Engineer: How does a small helical binder grip a surface where exposed aromatic and aliphatic side chains lie among lysines, arginines and aspartates? It has to cover the greasy parts without stranding the charges.

Analyst: That is the problem at this site on a bacterial RES domain protein. Every structure and binding change here comes from a computational model, not from measurement.

Engineer: The target sequence is MIVYRITKKWLADDLSGEGAKLYGGRWNPEGHPVVYTSESRSLAALEFYAHRSRSRHLIDLTLVQIVIPDDVEAKHLKLGDLPEGWDNYPAPDSLALIGAEWLNSKSSLSLIVPSAIVPQESNVLINPAHDEMRRVFIGEVEEFSFDRRFLA

The starting minibinder, our first baseline, is LSEDNLEEVRETLREVAAVRGLTIPDDFDYSSAAAVRGWLEQNKDKIHYKLLLAHMKRLFGNQ

Modelled complex:
């Protein structure tokens, strides 16, 4: 399975999940390392754009391909299994607790979740503490730029 | 140093430090170009030093 992440150039080689650990996210509390990725390049771009607060953050970017082994089953969360308001901003704390339970259990290498931005599409979480994490690797890395019409 | 650029300096250094297992002093002055350059130099063998230095120089107005 191939997934995508947009990062700053100086973080392009990182699979530690330490950024998510530092601040928390929709699916993890602070203190829980996790790697957030998207199923497509365009969704990765939307997710990065939605998290940035200012146009000056749209420089020095890379599009990072991450390769997850196909013989390791992913866990899936379906739209129908999620609480009402799961896609709110800010995210309900209950989603971070669901993510923490998955991370702590190490029940799967990856967790496939609906995107709060495009719920018909998926983001893919990777647990860096899972035994199969050693089989996750960075594929292609290329410079990424948003079209200038996104830049103010 | 604008509030937006100060926040970018802080977020960038904190994330790099977390990813690389480095420390930032609790009283670190993120608004000081000299302090930021010093921290990058001190840790240059553990970070993408040239990229980070160029990024910080742009945020401080090439100081």
């Amino acid at each position: 399975m191939i997934v995508y992440r947009i990062t700053k150039k100086w973080l392009a080689d990182d699979l530690s999940g330490e950024g998510a650990k530092l601040y928390g996210g929709r699916w993890n509390p602070e203190g829980h390392p996790v790697v957030y990725t998207s199923e497509s390049r365009s969704l990765a771009a939307l997710e990065f754009y939605a998290h940035r607060s200012r146009s000056r953050h749209l420089i020095d970017l890379t599009l990072v391909q991450i390769v997850i082994p196909d013989d390791v089953e992913a866990k899936h969360l379906k739209l129908g299994d999620l609480p009402e308001g799961w896609d709110n901003y800010p995210a309900p704390d209950s989603l971070a607790l669901i993510g923490a339970e998955w991370l702590n259990s190490k029940s799967s290498l990856s967790l496939i979740v609906p995107s709060a931005i495009v719920p018909q599409e998926s983001n893919v979480l990777i647990n860096p503490a899972h035994d199969e994490m050693r089989r996750v690797f960075i594929g292609e890395v290329e410079e990424f730029s948003f079209d200038r019409r996104f830049l103010a | 140093l604008s509030e937006d650029n100060l926040e970018e300096v802080r977020e960038t250094l904190r994330e790099v430090a977390a990813v690389r297992g480095l420390t930032i002093p609790d009283d670190f002055d993120y608004s000081s170009a000299a302090a930021v350059r010093g921290w990058l130099e001190q840790n240059k063998d553990k970070i993408h030093y040239k990229l980070l230095l160029a990024h910080m120089k742009r945020l401080f107005g090439n100081q």

How do they meet?

Analyst: The binder's first helix runs past target W10, L11, L22 and the stretch from R54 to H57. Its third helix meets target K9, W10 and D60.

Engineer: What does L51E do in the binder's third helix?

Analyst: It gives a predicted gain and becomes the baseline. Like leucine, glutamate rests against target K9, and an acid plausibly suits that lysine better, though no salt bridge appears. Elsewhere, binder R20 gains a hydrogen bond to the target's W10 backbone and A18 meets target E18, while R14 leaves target L22.

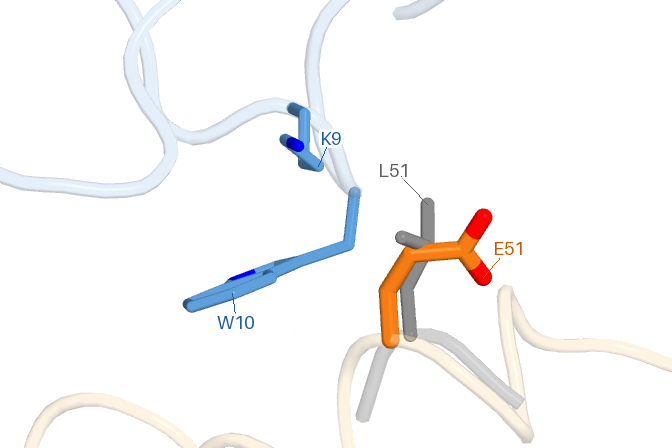
L51E beside target K9 and W10, with the old side chain gray, the new one orange and target residues blue. In every panel, a dashed line is a polar contact in that particular model; the text follows the consensus of the predictions, so the two can differ.

Engineer: And D4E+H55Y, in the first and third helices?

Analyst: Computed binding goes up, so both are carried forward. Histidine touches only target W10, whereas tyrosine reaches K8, W10, H57 and I59 and hydrogen-bonds to K8. Binder position 4 trades its salt bridge with target R56 for simple contact. The larger ring is the likelier contributor, but the two aren't separated.

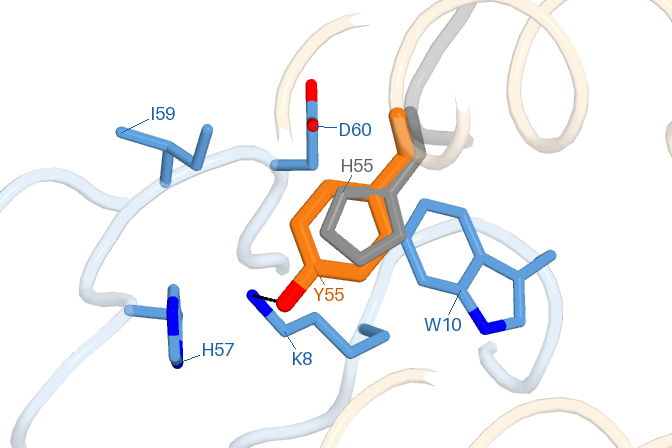
H55Y with target K8, W10, H57, I59 and D60.

Engineer: How does N5K+E11Q+R20E+Y55K fare?

Analyst: It is far less likely to bind, by the model, which cannot place it reliably. In the baseline, these positions hydrogen-bond to target H57, S53, the W10 backbone and K8, respectively. The new charges could put lysines near the target's basic residues and glutamate near its D13, so repulsion is a reasonable guess.

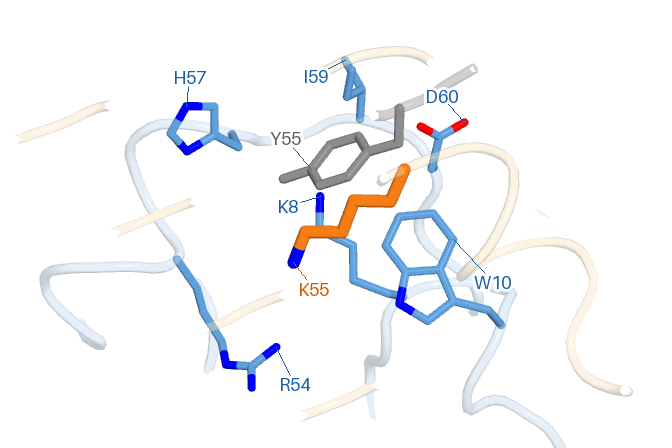
Y55K laid onto the earlier pose, near target K8, W10, H57 and I59.

Engineer: What about E11Q+R14H+E15S+L52V?

Analyst: That brings a large predicted loss. The three first-helix replacements only graze target L11, L22 and Y23, giving up hydrogen bonds to S53 and Y23 and a salt bridge to R54. Binder V52 still meets target W10. Thinning several neighboring contacts together probably loosens the helix.

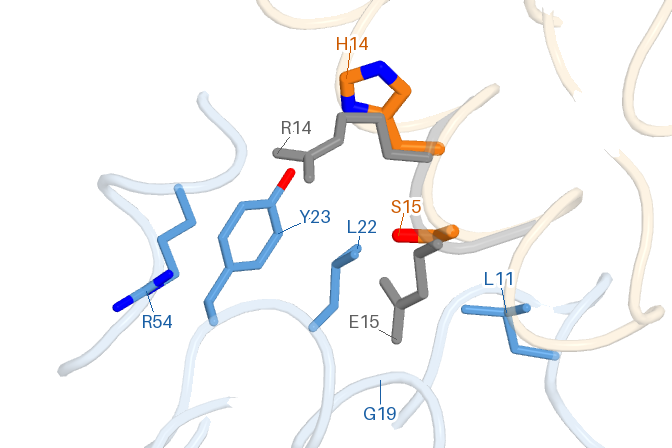
E15S and R14H with target L11, G19, L22, Y23 and R54.

Engineer: Suppose the first helix takes E8S+E15N.

Analyst: Computed binding goes down. Binder E8 lies against target H57, while E15 covers L11 and G19 and pairs with R54. The shorter, neutral replacements only skim the surface, and the binder's hydrogen bonds to S53 and Y23 also go. Lost reach, lost charge or both may be responsible.

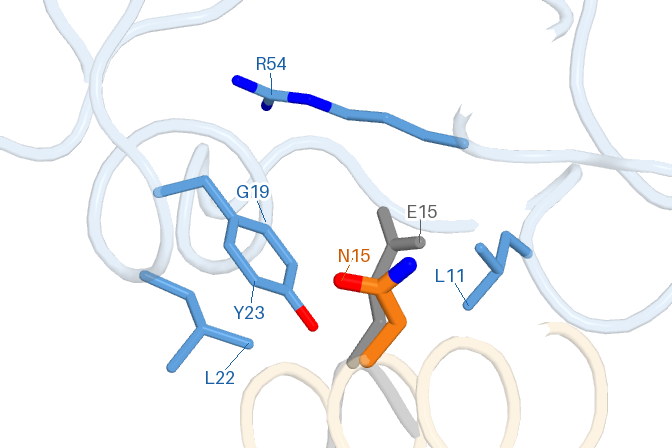
E15N with target L11, G19, L22, Y23 and R54.

Engineer: What happens with N5D+G61K?

Analyst: The prediction is essentially unchanged, and the baseline stays. Binder D5 keeps asparagine's hydrogen bond to target H57 and adds a salt bridge to R56, but binder E15 loses its bridge to R54, perhaps cancelling the benefit. Position 61, in the binder's tail, makes no lasting contact either way.

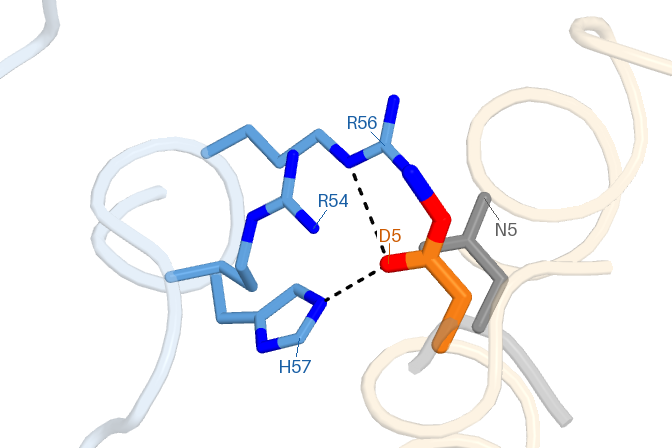
N5D with target R54, R56 and H57.

Engineer: And V19N+L52Y?

Analyst: The predicted loss is large, with no dependable bound arrangement. In the baseline, first-helix V19 sits against target L11 and D14, and third-helix L52 against W10. Asparagine may be too polar for the first spot, or tyrosine too bulky for the second.

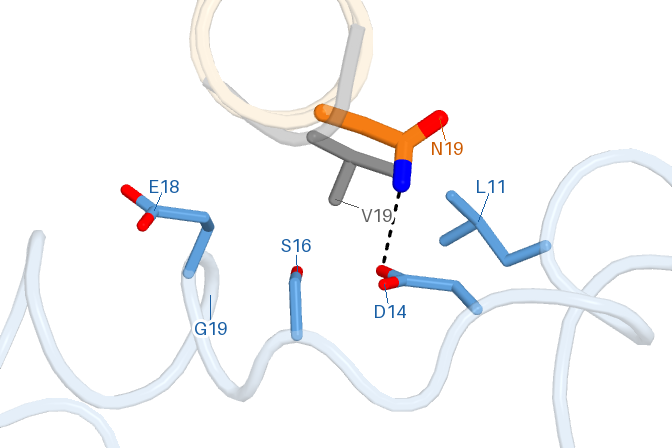
V19N with target L11, D14, S16, E18 and G19.

Engineer: Where does L1M+N5D+E51D+L52I leave us?

Analyst: With a predicted gain and a new baseline carrying all four. Binder D5 now bridges to both target R54 and R56 while holding H57, and binder S2 hydrogen-bonds to R54, though E15 loses its bridge there. The shorter D51 forms a salt bridge with target K9 and touches W10. Binder I52 keeps leucine's W10 contact, and position 1 stays free. Better charge pairing is a plausible cause, but N5D gives no gain alongside G61K, so it cannot take sole credit.

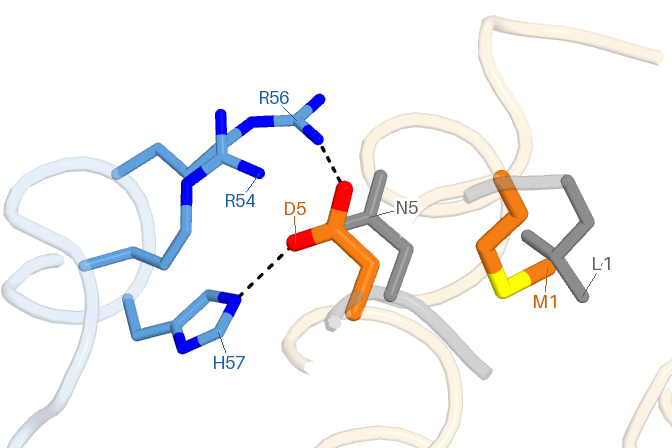
N5D and L1M with target R54, R56 and H57.

Engineer: What comes of E4K+E8P+V16L+Y55F?

Analyst: Computed binding falls sharply. Binder K4 leaves target S53 and R54, perhaps repelled by the arginine. Proline still touches target H57 but may distort the first helix, and position 16 only brushes W10, before and after. Phenylalanine keeps contact with target K8 and W10 but lacks the hydroxyl that bonds to K8, and loses I59.

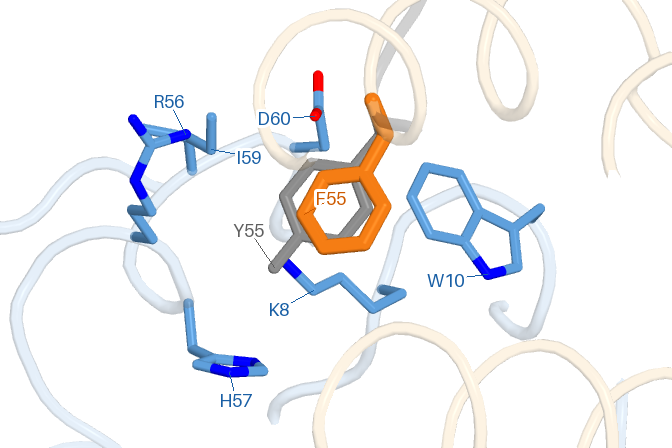
Y55F with target K8, W10, R56, H57, I59 and D60.

Engineer: What does T12L do alone?

Analyst: It makes the binder less likely to bind, by the model. Both side chains sit in the first helix against target W10, so the contacts don't explain it. Leucine may simply be too large there.

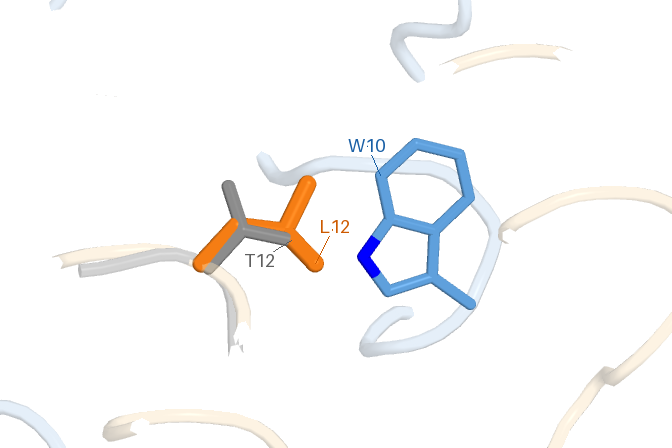
T12L beside target W10.

Engineer: And R20M, at the far end of that helix?

Analyst: Computed binding holds about level, and the baseline stays. Methionine only grazes target W10, giving up arginine's hydrogen bond to that backbone and its salt bridge to D13. Those bonds apparently add little, perhaps because water competes for them.

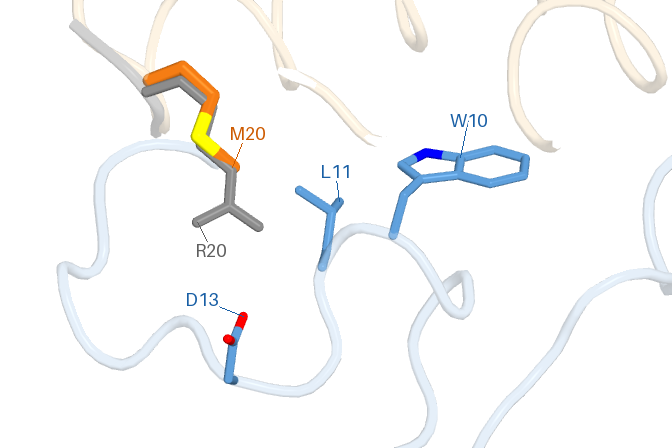
R20M with target W10, L11 and D13.

Engineer: How about S2E+E4Q+D5N+D51M?

Analyst: A large predicted loss follows, and the model finds no convincing placement. The baseline's S2, E4 and D5 all engage target R54, with D5 also bridging to R56, while D51 pairs with target K9. Removing three acids from those basic partners probably costs more than a new glutamate at position 2 returns.

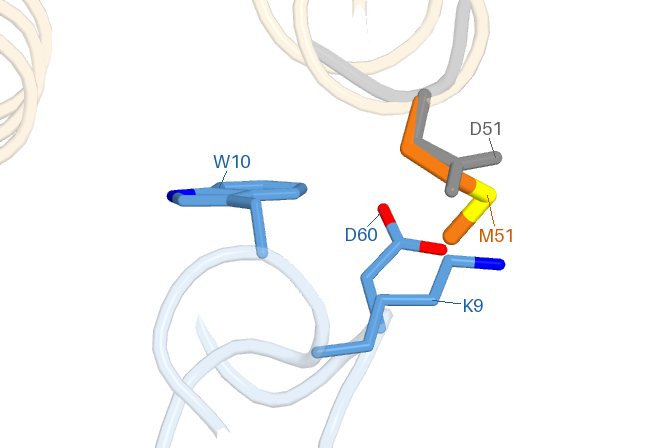
D51M laid onto the earlier pose, near target K9, W10 and D60.

Engineer: What of R10Y+R14E+D51S+Y55H?

Analyst: This mutant is less likely to bind, by the model. In the first helix, Y10 gains contact with target Y23, but E14 loses arginine's hold on L22 and Y23. In the third, S51 cannot bridge to target K9, and H55 keeps W10 but trades K8 and I59 for a hydrogen bond to D60. The new contacts seem not to repay the old.

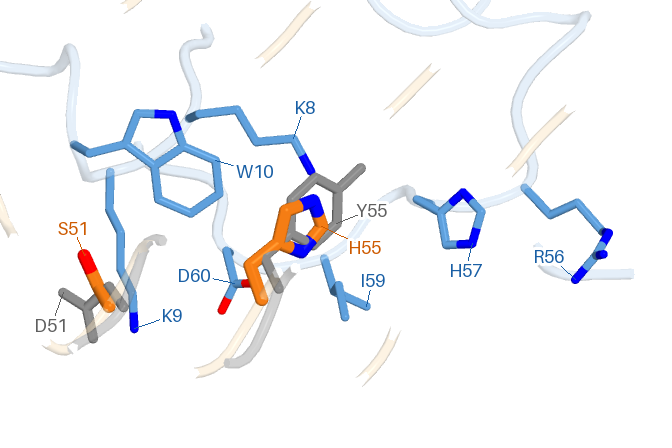
Y55H and D51S with target K8, K9, W10, I59 and D60.

Engineer: And D5N+E11V+R20H+R58V?

Analyst: Computed binding drops steeply, and the binder shifts position. Its N5 leaves target R54, R56 and H57 for W10, while V11 and H20 lose touch with the target. Third-helix V58 gives up arginine's salt bridge to target D60 and its contacts with R56 and I59. Since R20M is tolerated, losing the charges at 5 and 58 is the stronger suspect.

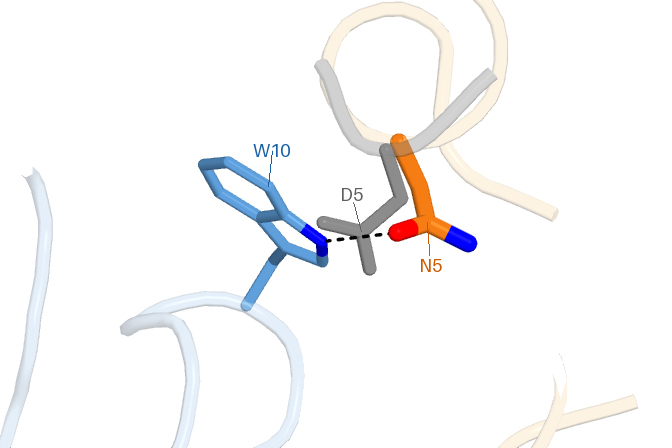
D5N near target W10, with the old binder laid onto the new pose.

Engineer: What does R58F+L59W do in the third helix?

Analyst: It produces a large predicted loss. Binder F58 still meets target I59 but loses the D60 salt bridge and the backbone hydrogen bond to R56. Binder W59 presses against target R56 and H57, which leucine only skims, while binder S2 and D5 lose their bonds to R54. The rings may be disturbing that polar network.

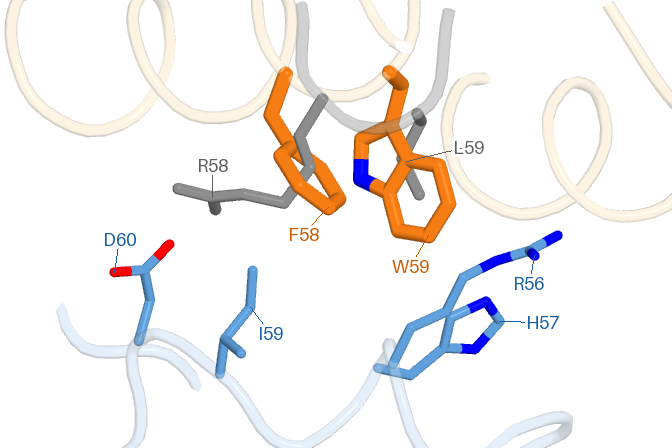
R58F and L59W with target R56, H57, I59 and D60.

Engineer: What about R14S alone?

Analyst: There is no real predicted change, so the baseline stands. Arginine lies across target L22 and Y23 and hydrogen-bonds to Y23, whereas serine hardly reaches either. This first-helix contact looks dispensable, which suggests that the earlier losses involving position 14 owe more to the accompanying replacements.

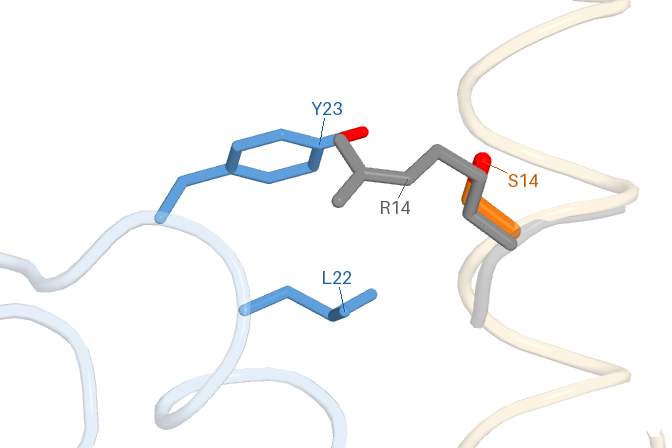
R14S with target L22 and Y23.

Engineer: How does E8S+E11M+E15Y+D51K come out?

Analyst: It is much less likely to bind, by the model. Binder S8 loses target H57, though M11 keeps Y23, and Y15 keeps L11 and G19 while adding a hydrogen bond to target R5. Binder K51 puts a positive charge beside target K9 in place of a salt bridge. Stripping four acids from a binder facing so many basic residues probably hurts.

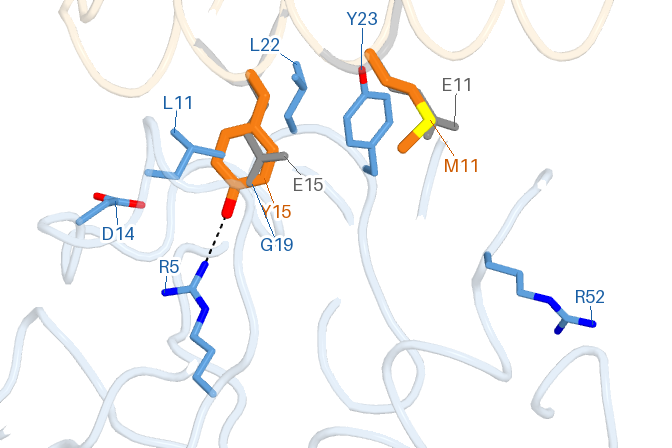
E15Y and E11M with target R5, L11, G19, L22 and Y23.

Engineer: And E7T+E11D, in the first helix?

Analyst: Computed binding stays about the same, and neither is kept. Binder position 7 has no persistent target contact in either form. Aspartate at 11 retains the charge and the contact with target Y23, adding a hydrogen bond there to no evident benefit.

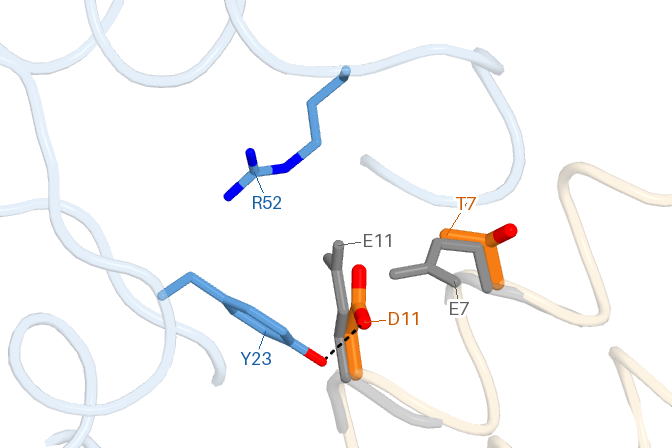
E11D and E7T with target Y23 and R52.

Engineer: What happens with A18K+D51Q+Y55H+R58W?

Analyst: The predicted loss is large. First-helix K18 reaches target E18 but also nears the like charge of K21. In the third helix, Q51 loses the bridge to target K9, H55 swaps its K8 bond for one to D60, and W58 touches H57 and I59 but cannot pair with D60. Binder E8 and E11 gain bridges to target K8 and R54, apparently too little compensation.

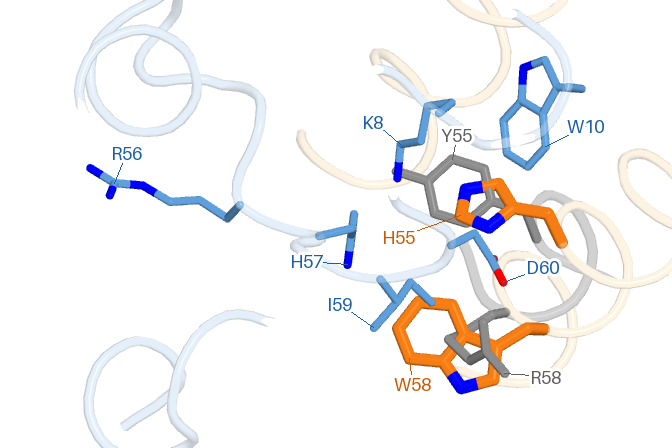
Y55H and R58W with target K8, W10, H57, I59 and D60.

Engineer: Which design is best overall?

Analyst: The baseline carrying L1M+D4E+N5D+L51D+L52I+H55Y relative to the start. It shows a large predicted gain over that design, with a confidently modelled interface.

Its sequence is MSEEDLEEVRETLREVAAVRGLTIPDDFDYSSAAAVRGWLEQNKDKIHYKDILAYMKRLFGNQ

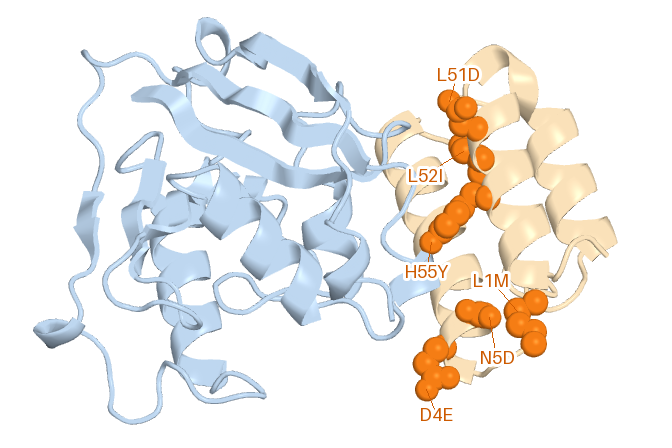
The whole final complex, with the target pale blue, the binder pale orange and side chains that differ from the start as orange spheres.

Engineer: So what does this target want from a binder?

Analyst: The predictions favor a close fit around target W10, flanked by matched charges. Around that ring they favor binder threonine at 12, a branched aliphatic residue at 52, and tyrosine at 55, which also bonds to target K8. They favor acids at binder 4 and 5 for the target's R54 to H57 stretch, an acid at 51 for K9, and arginine at 58 for D60. Binder E8 against target H57, and E15 and V19 against L11, also seem worth keeping. Most of this is inferred from combined replacements.

Binder positions 14 and 20 each tolerate losing arginine, and 7 and 61 appear permissive. The predictions argue against leucine at 12, lysines facing the target's basic residues, shortening the glutamates at 8 and 15 together, and trading the salt bridge at 58 for aromatic bulk.